The target is a peptidase C39 domain-containing protein from Pectobacteriaceae.

Target sequence: MNRVLPFILEAQQGHLQCWAAIAISLGRFYQRQFVPTQQEFARQVLGANCDQVCSPLQAMRHMHLEYQEQEGILPLIQLKSHLQSGHPLLVAMRYFIGWHLVVIYGVDEEDNVWLADPLYGLTCLPYEQLQQSYLQHYQWSHSYLFVRHIELLTGKSG

Starting minibinder sequence: MAILKDFPREEQLRLMDRVVEDNREEIERKFPGFFEEPSPKSELFNSQPQVKELMEELFRRHGIEIGMSLDEFMALFEEYVLRLRRRR

The predicted pose of the binder on its target:
């Protein structure tokens, strides 16, 4: 299977706004017409002193992104199915002083995953390697499976 | 000015400990929970550059430049933090 989504990670604006960059990038992937700038979004979430750390989960609520949280590594079969449905995956990785968040937006025929990292940029690595560790310091801990917002925009109840 | 990268690893850890202990209150204020295990609700999401920036300032106050890339610094800092948690 080879599926790479048209996900574009925006460059971080400000020292403490990686959470906004992730939320805006996901918002643009799903809802291009109403996505503010990173600076405007940060003000909406935190107010005037918005160049601060914020939980990406809080940011995703403000972007109206619906997701299912799954503890642990998402098995490869499930990851492929999720990507084939047209949805990226937000991954929280544990490290010694906190959490490192990245987006998986693709998988290729050799089971390499395409990964967008707000600190280290875009990369592609074997799923088996990512399953063991990322950059020697990060361990895949939680998976956030997004659901499509079209049904909410059309008024369908589910 | 001394360069932390040029010291042996054990000396790097000793100097880190001195700098951290001399500035404990400022570190805790800027990064609440710095001395504790992280949790998913921690505010320390993707904060590696901000932690390095603070430590660079604190080391400079002690006459020391760090001289490391982010990855090099985080490897040293991880070793220090894990050592610190074991001493309790």
């Amino acid at each position: 299977m080879n599926r790479v989504l048209p996900f574009i990670l925006e460059a971080q604006q400000g020292h403490l706004q990686c959470w906004a960059a992730i939320a805006i990038s996901l918002g643009r992937f799903y809802q291009r017409q109403f996505v503010p700038t990173q600076q405007e979004f940060a003000r909406q979430v935190l107010g005037a002193n918005c160049d601060q750390v914020c939980s990406p989960l809080q940011a995703m609520r403000h972007m109206h992104l619906e997701y299912q949280e799954q503890e642990g590594i998402l098995p490869l079969i499930q990851l492929k199915s999720h990507l084939q449905s047209g949805h990226p995956l937000l991954v929280a990785m544990r490290y010694f002083i906190g959490w490192h968040l990245v987006v998986i937006y693709g998988v290729d025929e050799e089971d390499n995953v395409w990964l967008a990292d707000p600190l280290y940029g875009l990369t592609c690595l074997p799923y088996e390697q990512l399953q063991q560790s990322y950059l020697q310091h990060y361990q895949w801990s939680h998976s956030y499976l997004f659901v499509r917002h079209i049904e909410l925009l059309t008024g369908k109840s589910g | 000015m001394a360069i932390l990268k040029d010291f042996p690893r054990e000396e790097q850890l000793r100097l880190m400990d001195r700098v951290v202990e001399d500035n404990r209150e400022e570190i805790e204020r800027k990064f609440p929970g710095f001395f504790e295990e992280p949790s998913p609700k921690s505010e320390l999401f993707n904060s590696q550059p901000q932690v390095k920036e603070l430590m660079e300032e604190l080391f400079r106050r002690h006459g020391i430049e760090i001289g490391m890339s982010l990855d090099e610094f985080m490897a040293l800092f991880e070793e220090y933090v894990l050592r610190l948690r074991r001493r309790r």

All structures are computed models of the complex, and all binding outcomes are predicted rather than measured.

## Mutant 1: positions 40 and 46

The binder receives valine in place of Pro40, which rests on the target's Trp99, and tyrosine in place of Asn46, which hydrogen-bonds to target Trp99, His100 and Leu101. Predicted affinity decreases. No reliable pose emerges, but a bulky ring may not fit the space around position 46.

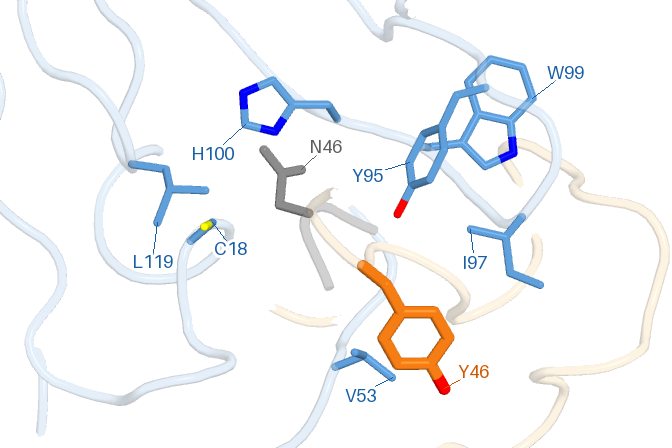
Tyrosine (orange) in place of Asn46 (gray), with target residues including Trp99 and His100 in blue. Throughout, dashed lines are the polar contacts of just the one model drawn; a bond that most other predictions lack is treated as absent in the text.

## Mutant 2: positions 38 and 85

This mutant has alanine in place of Pro38, which lies against target Phe96, Ile97 and Gly98, and leucine in place of Arg85, which hydrogen-bonds to the Phe96 backbone. It is predicted to bind more weakly. Its contacts are uncertain, though leucine's side chain cannot supply that hydrogen bond.

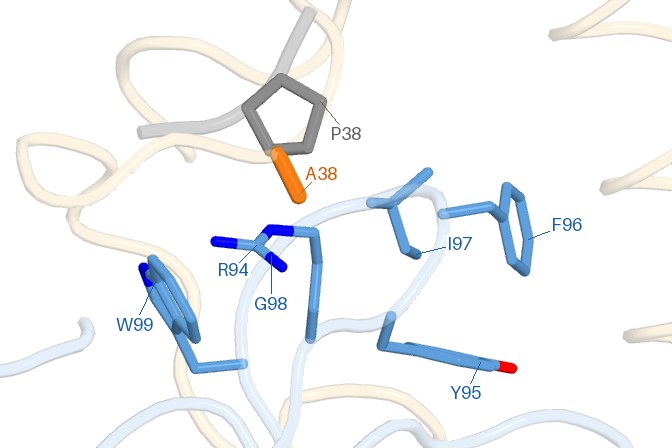
Alanine in place of Pro38, near target Phe96, Ile97 and Gly98.

## Mutant 3: position 48

Binder Gln48 touches target Tyr95 and Leu119 and hydrogen-bonds to His100 and Tyr138. With tryptophan in place of Gln48, predicted affinity falls. The mutant cannot be placed with confidence; the site probably suits a slender amide better than a large indole.

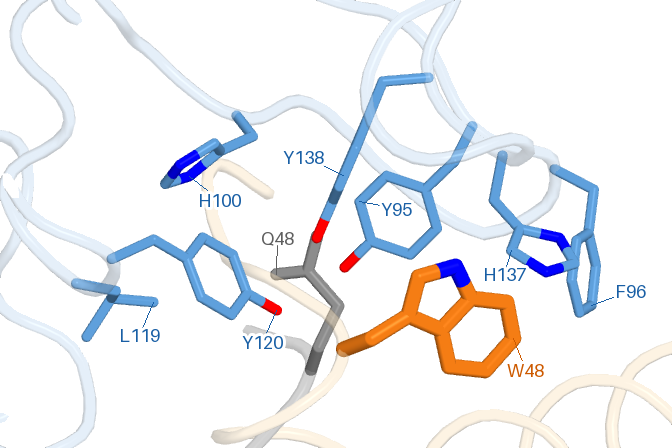
Tryptophan in place of Gln48, near target Tyr95, His100 and Tyr138.

## Mutant 4: positions 40 and 47

Glutamate stands in place of Pro40, which contacts target Trp99, and valine in place of Ser47, which grazes target Val53 and Tyr95. Predicted affinity rises sharply, and this becomes the working design. Val47 packs against Val53, a plausible hydrophobic gain. Glu40 sits near the target's like-charged Glu71 and two hydrogen bonds vanish elsewhere, so the contacts explain the result only partly, and neither mutation is isolated.

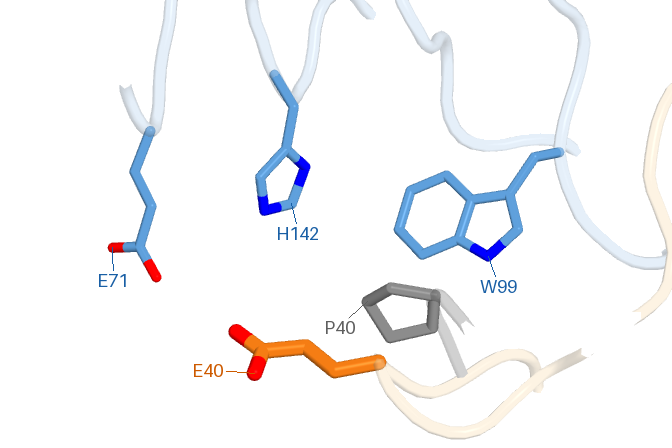
Glutamate in place of Pro40, near target Glu71 and Trp99.

## Mutant 5: position 46

Methionine in place of Asn46 alters a loop residue that nestles against target Cys18 and His100 and bonds to the backbones of Trp99 and Leu101. Predicted affinity is much lower. The pose is unresolved, but methionine's lack of a hydrogen-bonding amide is a likely cause.

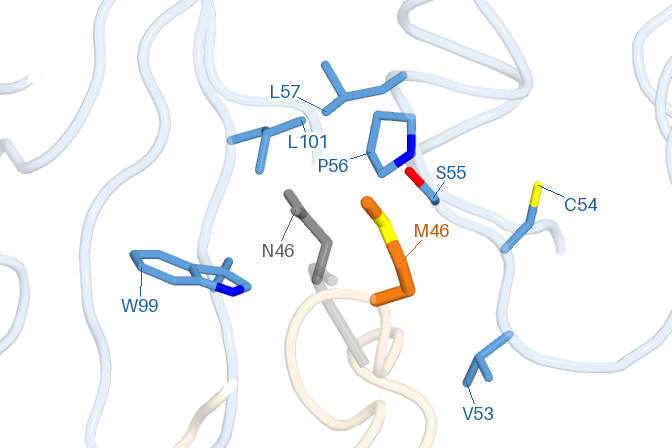
Methionine in place of Asn46, overlaid on the earlier pose near target Trp99 and Leu101.

## Mutant 6: positions 45 and 78

The mutations are isoleucine in place of Phe45, which covers target Ser55, Pro56, Trp99 and Leu101, and aspartate in place of Glu78, which meets target Phe96 and hydrogen-bonds to His137. Predicted affinity falls steeply. No dependable geometry results, though either shorter side chain could fail to reach its partners.

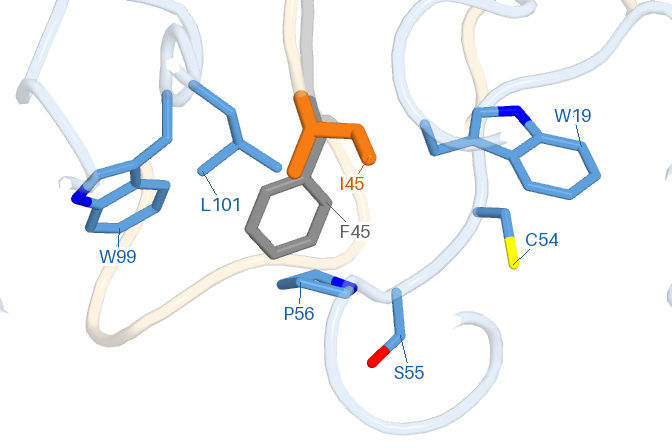
Isoleucine in place of Phe45, near target Pro56, Trp99 and Leu101.

## Mutant 7: positions 46 and 49

Here aspartate is in place of Asn46, which adjoins the target's Trp99–Leu101 strand, and glutamate in place of Pro49, which touches target Leu119. Predicted affinity is lower. Both keep their contacts and add hydrogen bonds, to target His100 and Gln12 respectively, while binder Gln48 loses its bond to His100. Losing proline's rigidity early in the second helix may outweigh the additions.

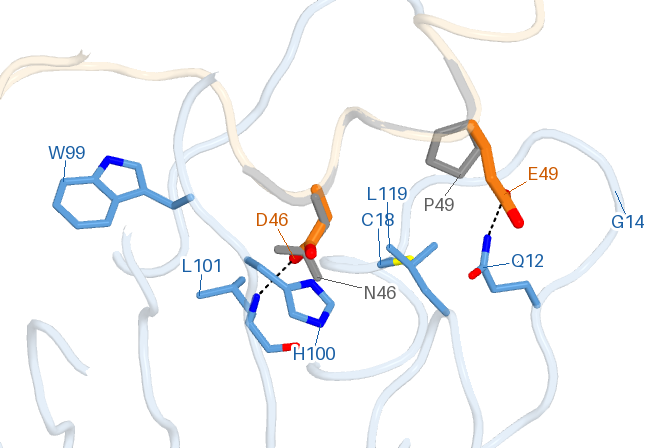
Aspartate in place of Asn46 and glutamate in place of Pro49, near target Gln12, His100 and Leu119.

## Mutant 8: positions 40 and 44

Proline returns in place of Glu40, near target Glu71, together with phenylalanine in place of Leu44, which touches target Val53 and pairs with the Trp99 backbone. Predicted affinity decreases. Pro40 only brushes Trp99, and Phe44 keeps the backbone bond but leaves Val53. That lost packing may matter, even though binder Ser39 regains a bond to Trp99.

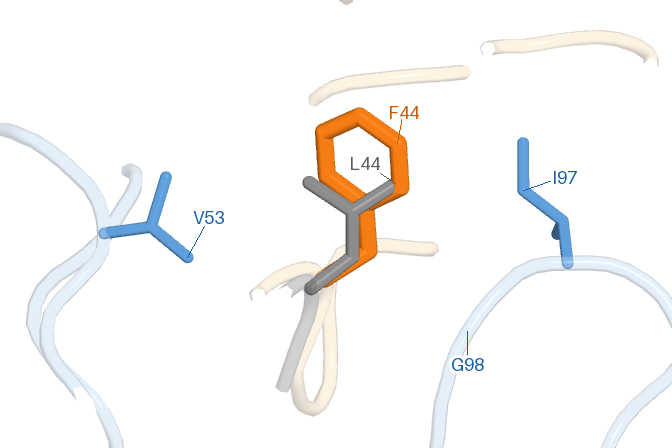
Phenylalanine in place of Leu44, near target Val53, Ile97 and Gly98.

## Mutant 9: positions 74 and 78

Serine appears in place of both Met74, which lies on target Tyr95 and Phe96, and Glu78, which contacts target Phe96 and His137. The mutant is predicted to bind far more weakly. Its placement is uncertain, but two small polar residues would presumably leave Phe96 poorly covered.

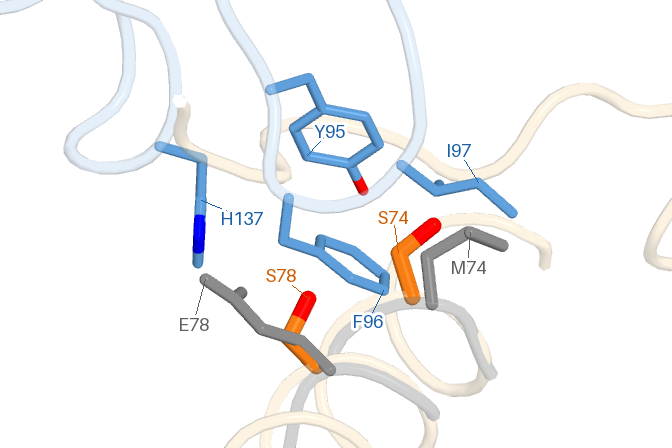
Serine in place of Met74 and Glu78, overlaid on the earlier pose near target Tyr95, Phe96 and His137.

## Mutant 10: position 50

Binder Gln50 only skims target Leu16 and Gln17. With alanine in place of Gln50, predicted affinity increases, and the mutation joins the working design. Ala50 settles against Leu16, and binder Asn46 gains target Leu119, although binder Val47 loses target Val53. A nonpolar, helix-favoring residue probably suits Leu16 better than an amide does.

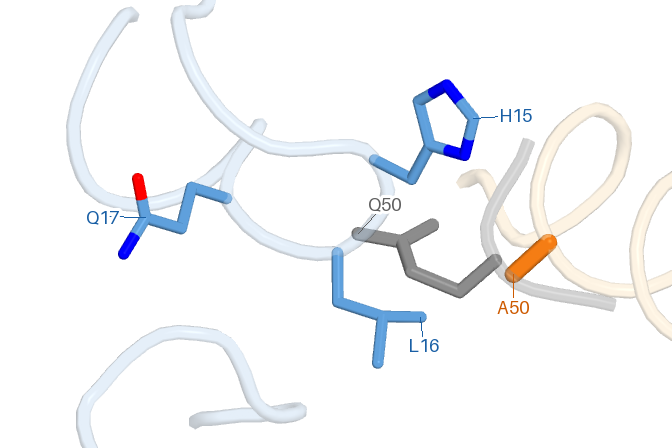
Alanine in place of Gln50, near target His15, Leu16 and Gln17.

## Mutant 11: positions 9 and 53

This mutant carries leucine in place of Arg9, which has no steady target contact, and alanine in place of Glu53, which touches and hydrogen-bonds to target His15. Predicted affinity is essentially unchanged, and neither mutation is kept. Leu9 finds no partner and Ala53 still touches His15, suggesting that the hydrogen bond contributes little.

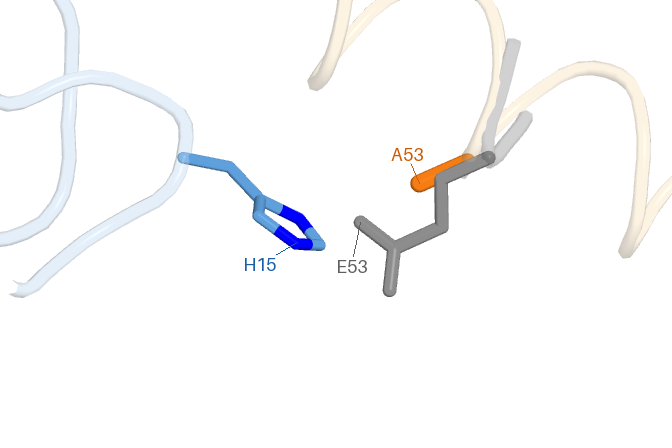
Alanine in place of Glu53, near target His15.

## Mutant 12: position 46

Aspartate in place of Asn46, the residue bonded to the target's Trp99 and Leu101 backbones, now comes alone. Predicted affinity holds about level, and the working design keeps asparagine. Asp46 preserves both bonds and gains one to target His100 as binder Gln48 loses its own, apparently an even exchange. This points to Glu49 as the liability in mutant 7, although the backgrounds differ.

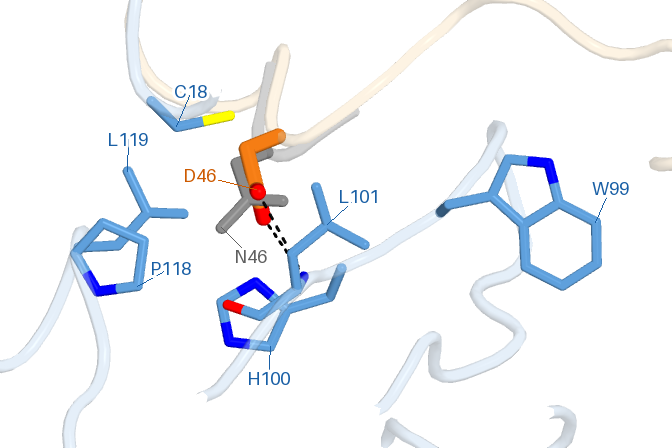
Aspartate in place of Asn46, near target Trp99, His100 and Leu101.

## Mutant 13: positions 45 and 78

Asparagine goes in place of Phe45, which contacts target Pro56, Trp99 and Leu101, and alanine in place of Glu78, the partner of target Phe96 and His137. Predicted affinity decreases greatly. Asn45 no longer reaches Trp99, and Ala78 touches both partners without the hydrogen bond to His137. Either loss could be responsible.

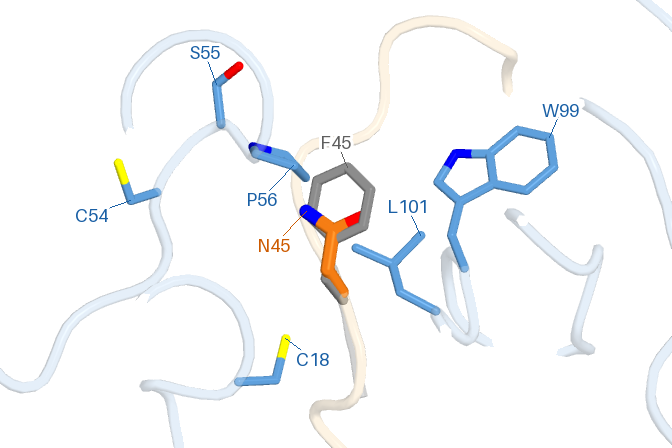
Asparagine in place of Phe45, near target Pro56, Trp99 and Leu101.

## Mutant 14: positions 34 and 50

The binder takes leucine in place of Phe34, which rests on target Ile97, and isoleucine in place of Ala50, which rests on target Leu16. It is predicted to bind more tightly and becomes the working design. Leu34 retains Ile97, while Ile50 spans both His15 and Leu16 of the target. Broader burial there is a plausible reason, but the two mutations are not separated.

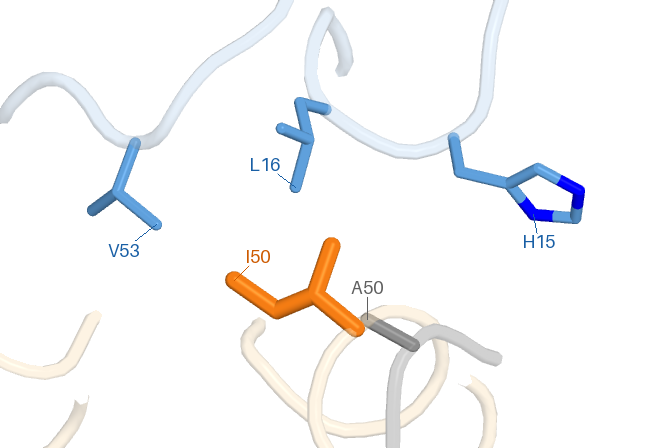
Isoleucine in place of Ala50, near target His15, Leu16 and Val53.

## Mutant 15: position 47

Binder Val47 now makes only glancing contact with target Ile97. With arginine in place of Val47, predicted affinity falls. Arg47 forms hydrogen bonds with target Tyr95 and Ile97, and binder Glu37 gains a salt bridge to target Arg94. However, binder Asn46, Met74 and Phe77 each lose a packing contact, suggesting that the polar gains come at the expense of fit.

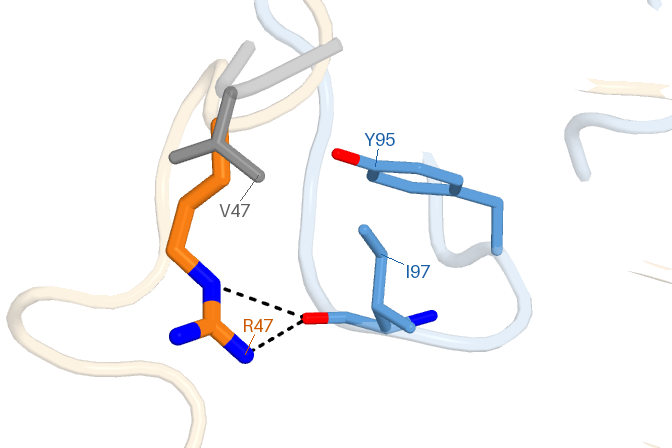
Arginine in place of Val47, near target Tyr95 and Ile97.

## Mutant 16: positions 53 and 78

Arginine in place of Glu53, which grazes target His15, accompanies aspartate in place of Glu78, which leans on target Phe96. Predicted affinity is far lower. Arg53 packs against His15, and Asp78 keeps Phe96 while bonding to target His137. Binder Met74 loses target Tyr95, but the contacts do not readily explain so large a fall.

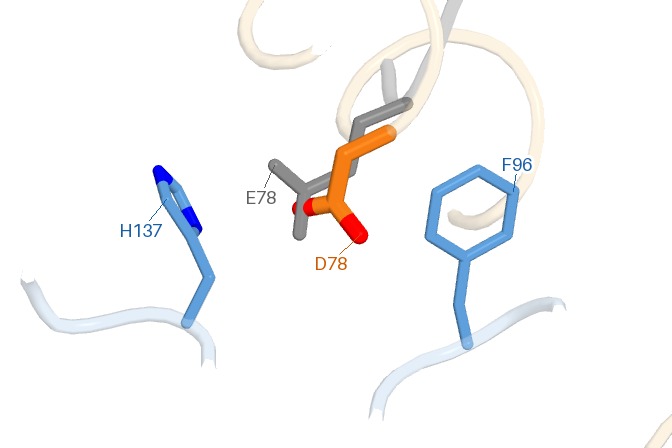
Aspartate in place of Glu78, near target Phe96 and His137.

## Mutant 17: positions 45 and 85

This mutant has methionine in place of Phe45, seated on target Ser55, Pro56, Trp99 and Leu101, and asparagine in place of Arg85, bonded to the target's Phe96 backbone. Predicted affinity falls sharply. Met45 touches only target Val53, Asn85 has no lasting contact, and binder Leu44 loses its backbone bond to Trp99. Both the loop and the third helix appear to lose an anchor.

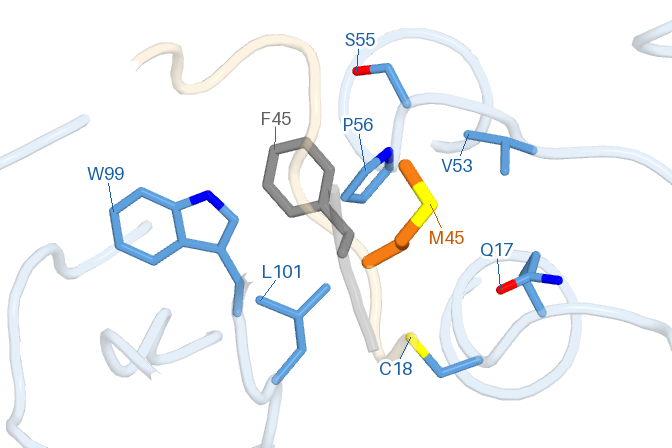
Methionine in place of Phe45, near target Val53, Pro56 and Trp99.

## Mutant 18: position 53

Alanine in place of Glu53 shortens a side chain that only brushes target His15. Predicted affinity stays about the same, and the mutation is not retained. Ala53 makes no steady contact, consistent with a peripheral position.

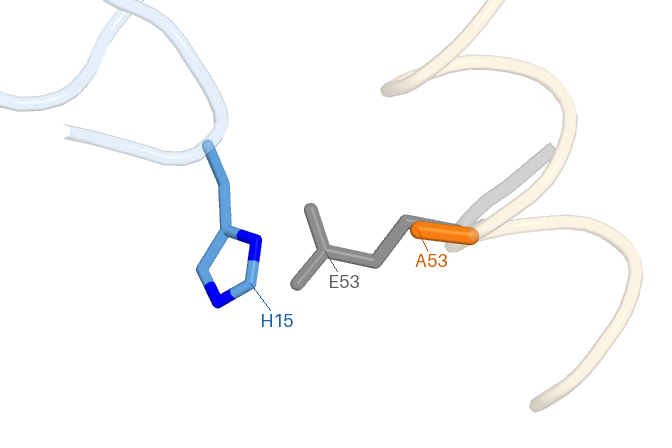
Alanine in place of Glu53, with target His15.

## What the predictions favor

The best design overall is mutant 14, with leucine in place of Phe34, glutamate in place of Pro40, valine in place of Ser47 and isoleucine in place of Gln50. Its predicted affinity is far higher than that of the starting design.

Its sequence: MAILKDFPREEQLRLMDRVVEDNREEIERKFPGLFEEPSEKSELFNVQPIVKELMEELFRRHGIEIGMSLDEFMALFEEYVLRLRRRR

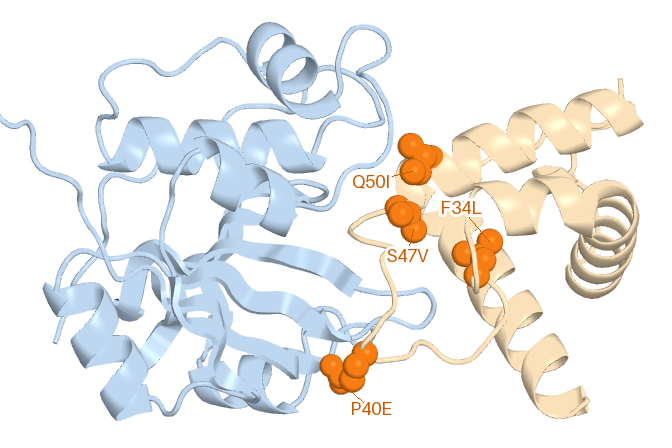
The whole final complex, with the target pale blue, the binder pale orange and side chains that differ from the start as orange spheres.

The predictions favor a binder loop whose backbone pairs with target Trp99 at positions 44 and 46. Position 45 is best served by phenylalanine, spanning target Pro56, Trp99 and Leu101, while position 46 calls for compact, polar asparagine or aspartate. In the second helix, they favor glutamine at 48, proline at 49, valine at 47 and a nonpolar residue at 50 facing target Leu16. In the third, binder Met74, Phe77, Glu78, Val81 and Arg85 surround target Phe96 and are best preserved, although the evidence for positions 45, 49, 74, 78 and 85 comes from paired mutations, and 77 and 81 are untested.

The predictions disfavor large side chains at binder positions 46 and 48, arginine at 47, and combinations that remove the Phe45 ring or shorten Glu78. Extra hydrogen bonds alone do not reliably raise predicted affinity, particularly when existing packing is lost.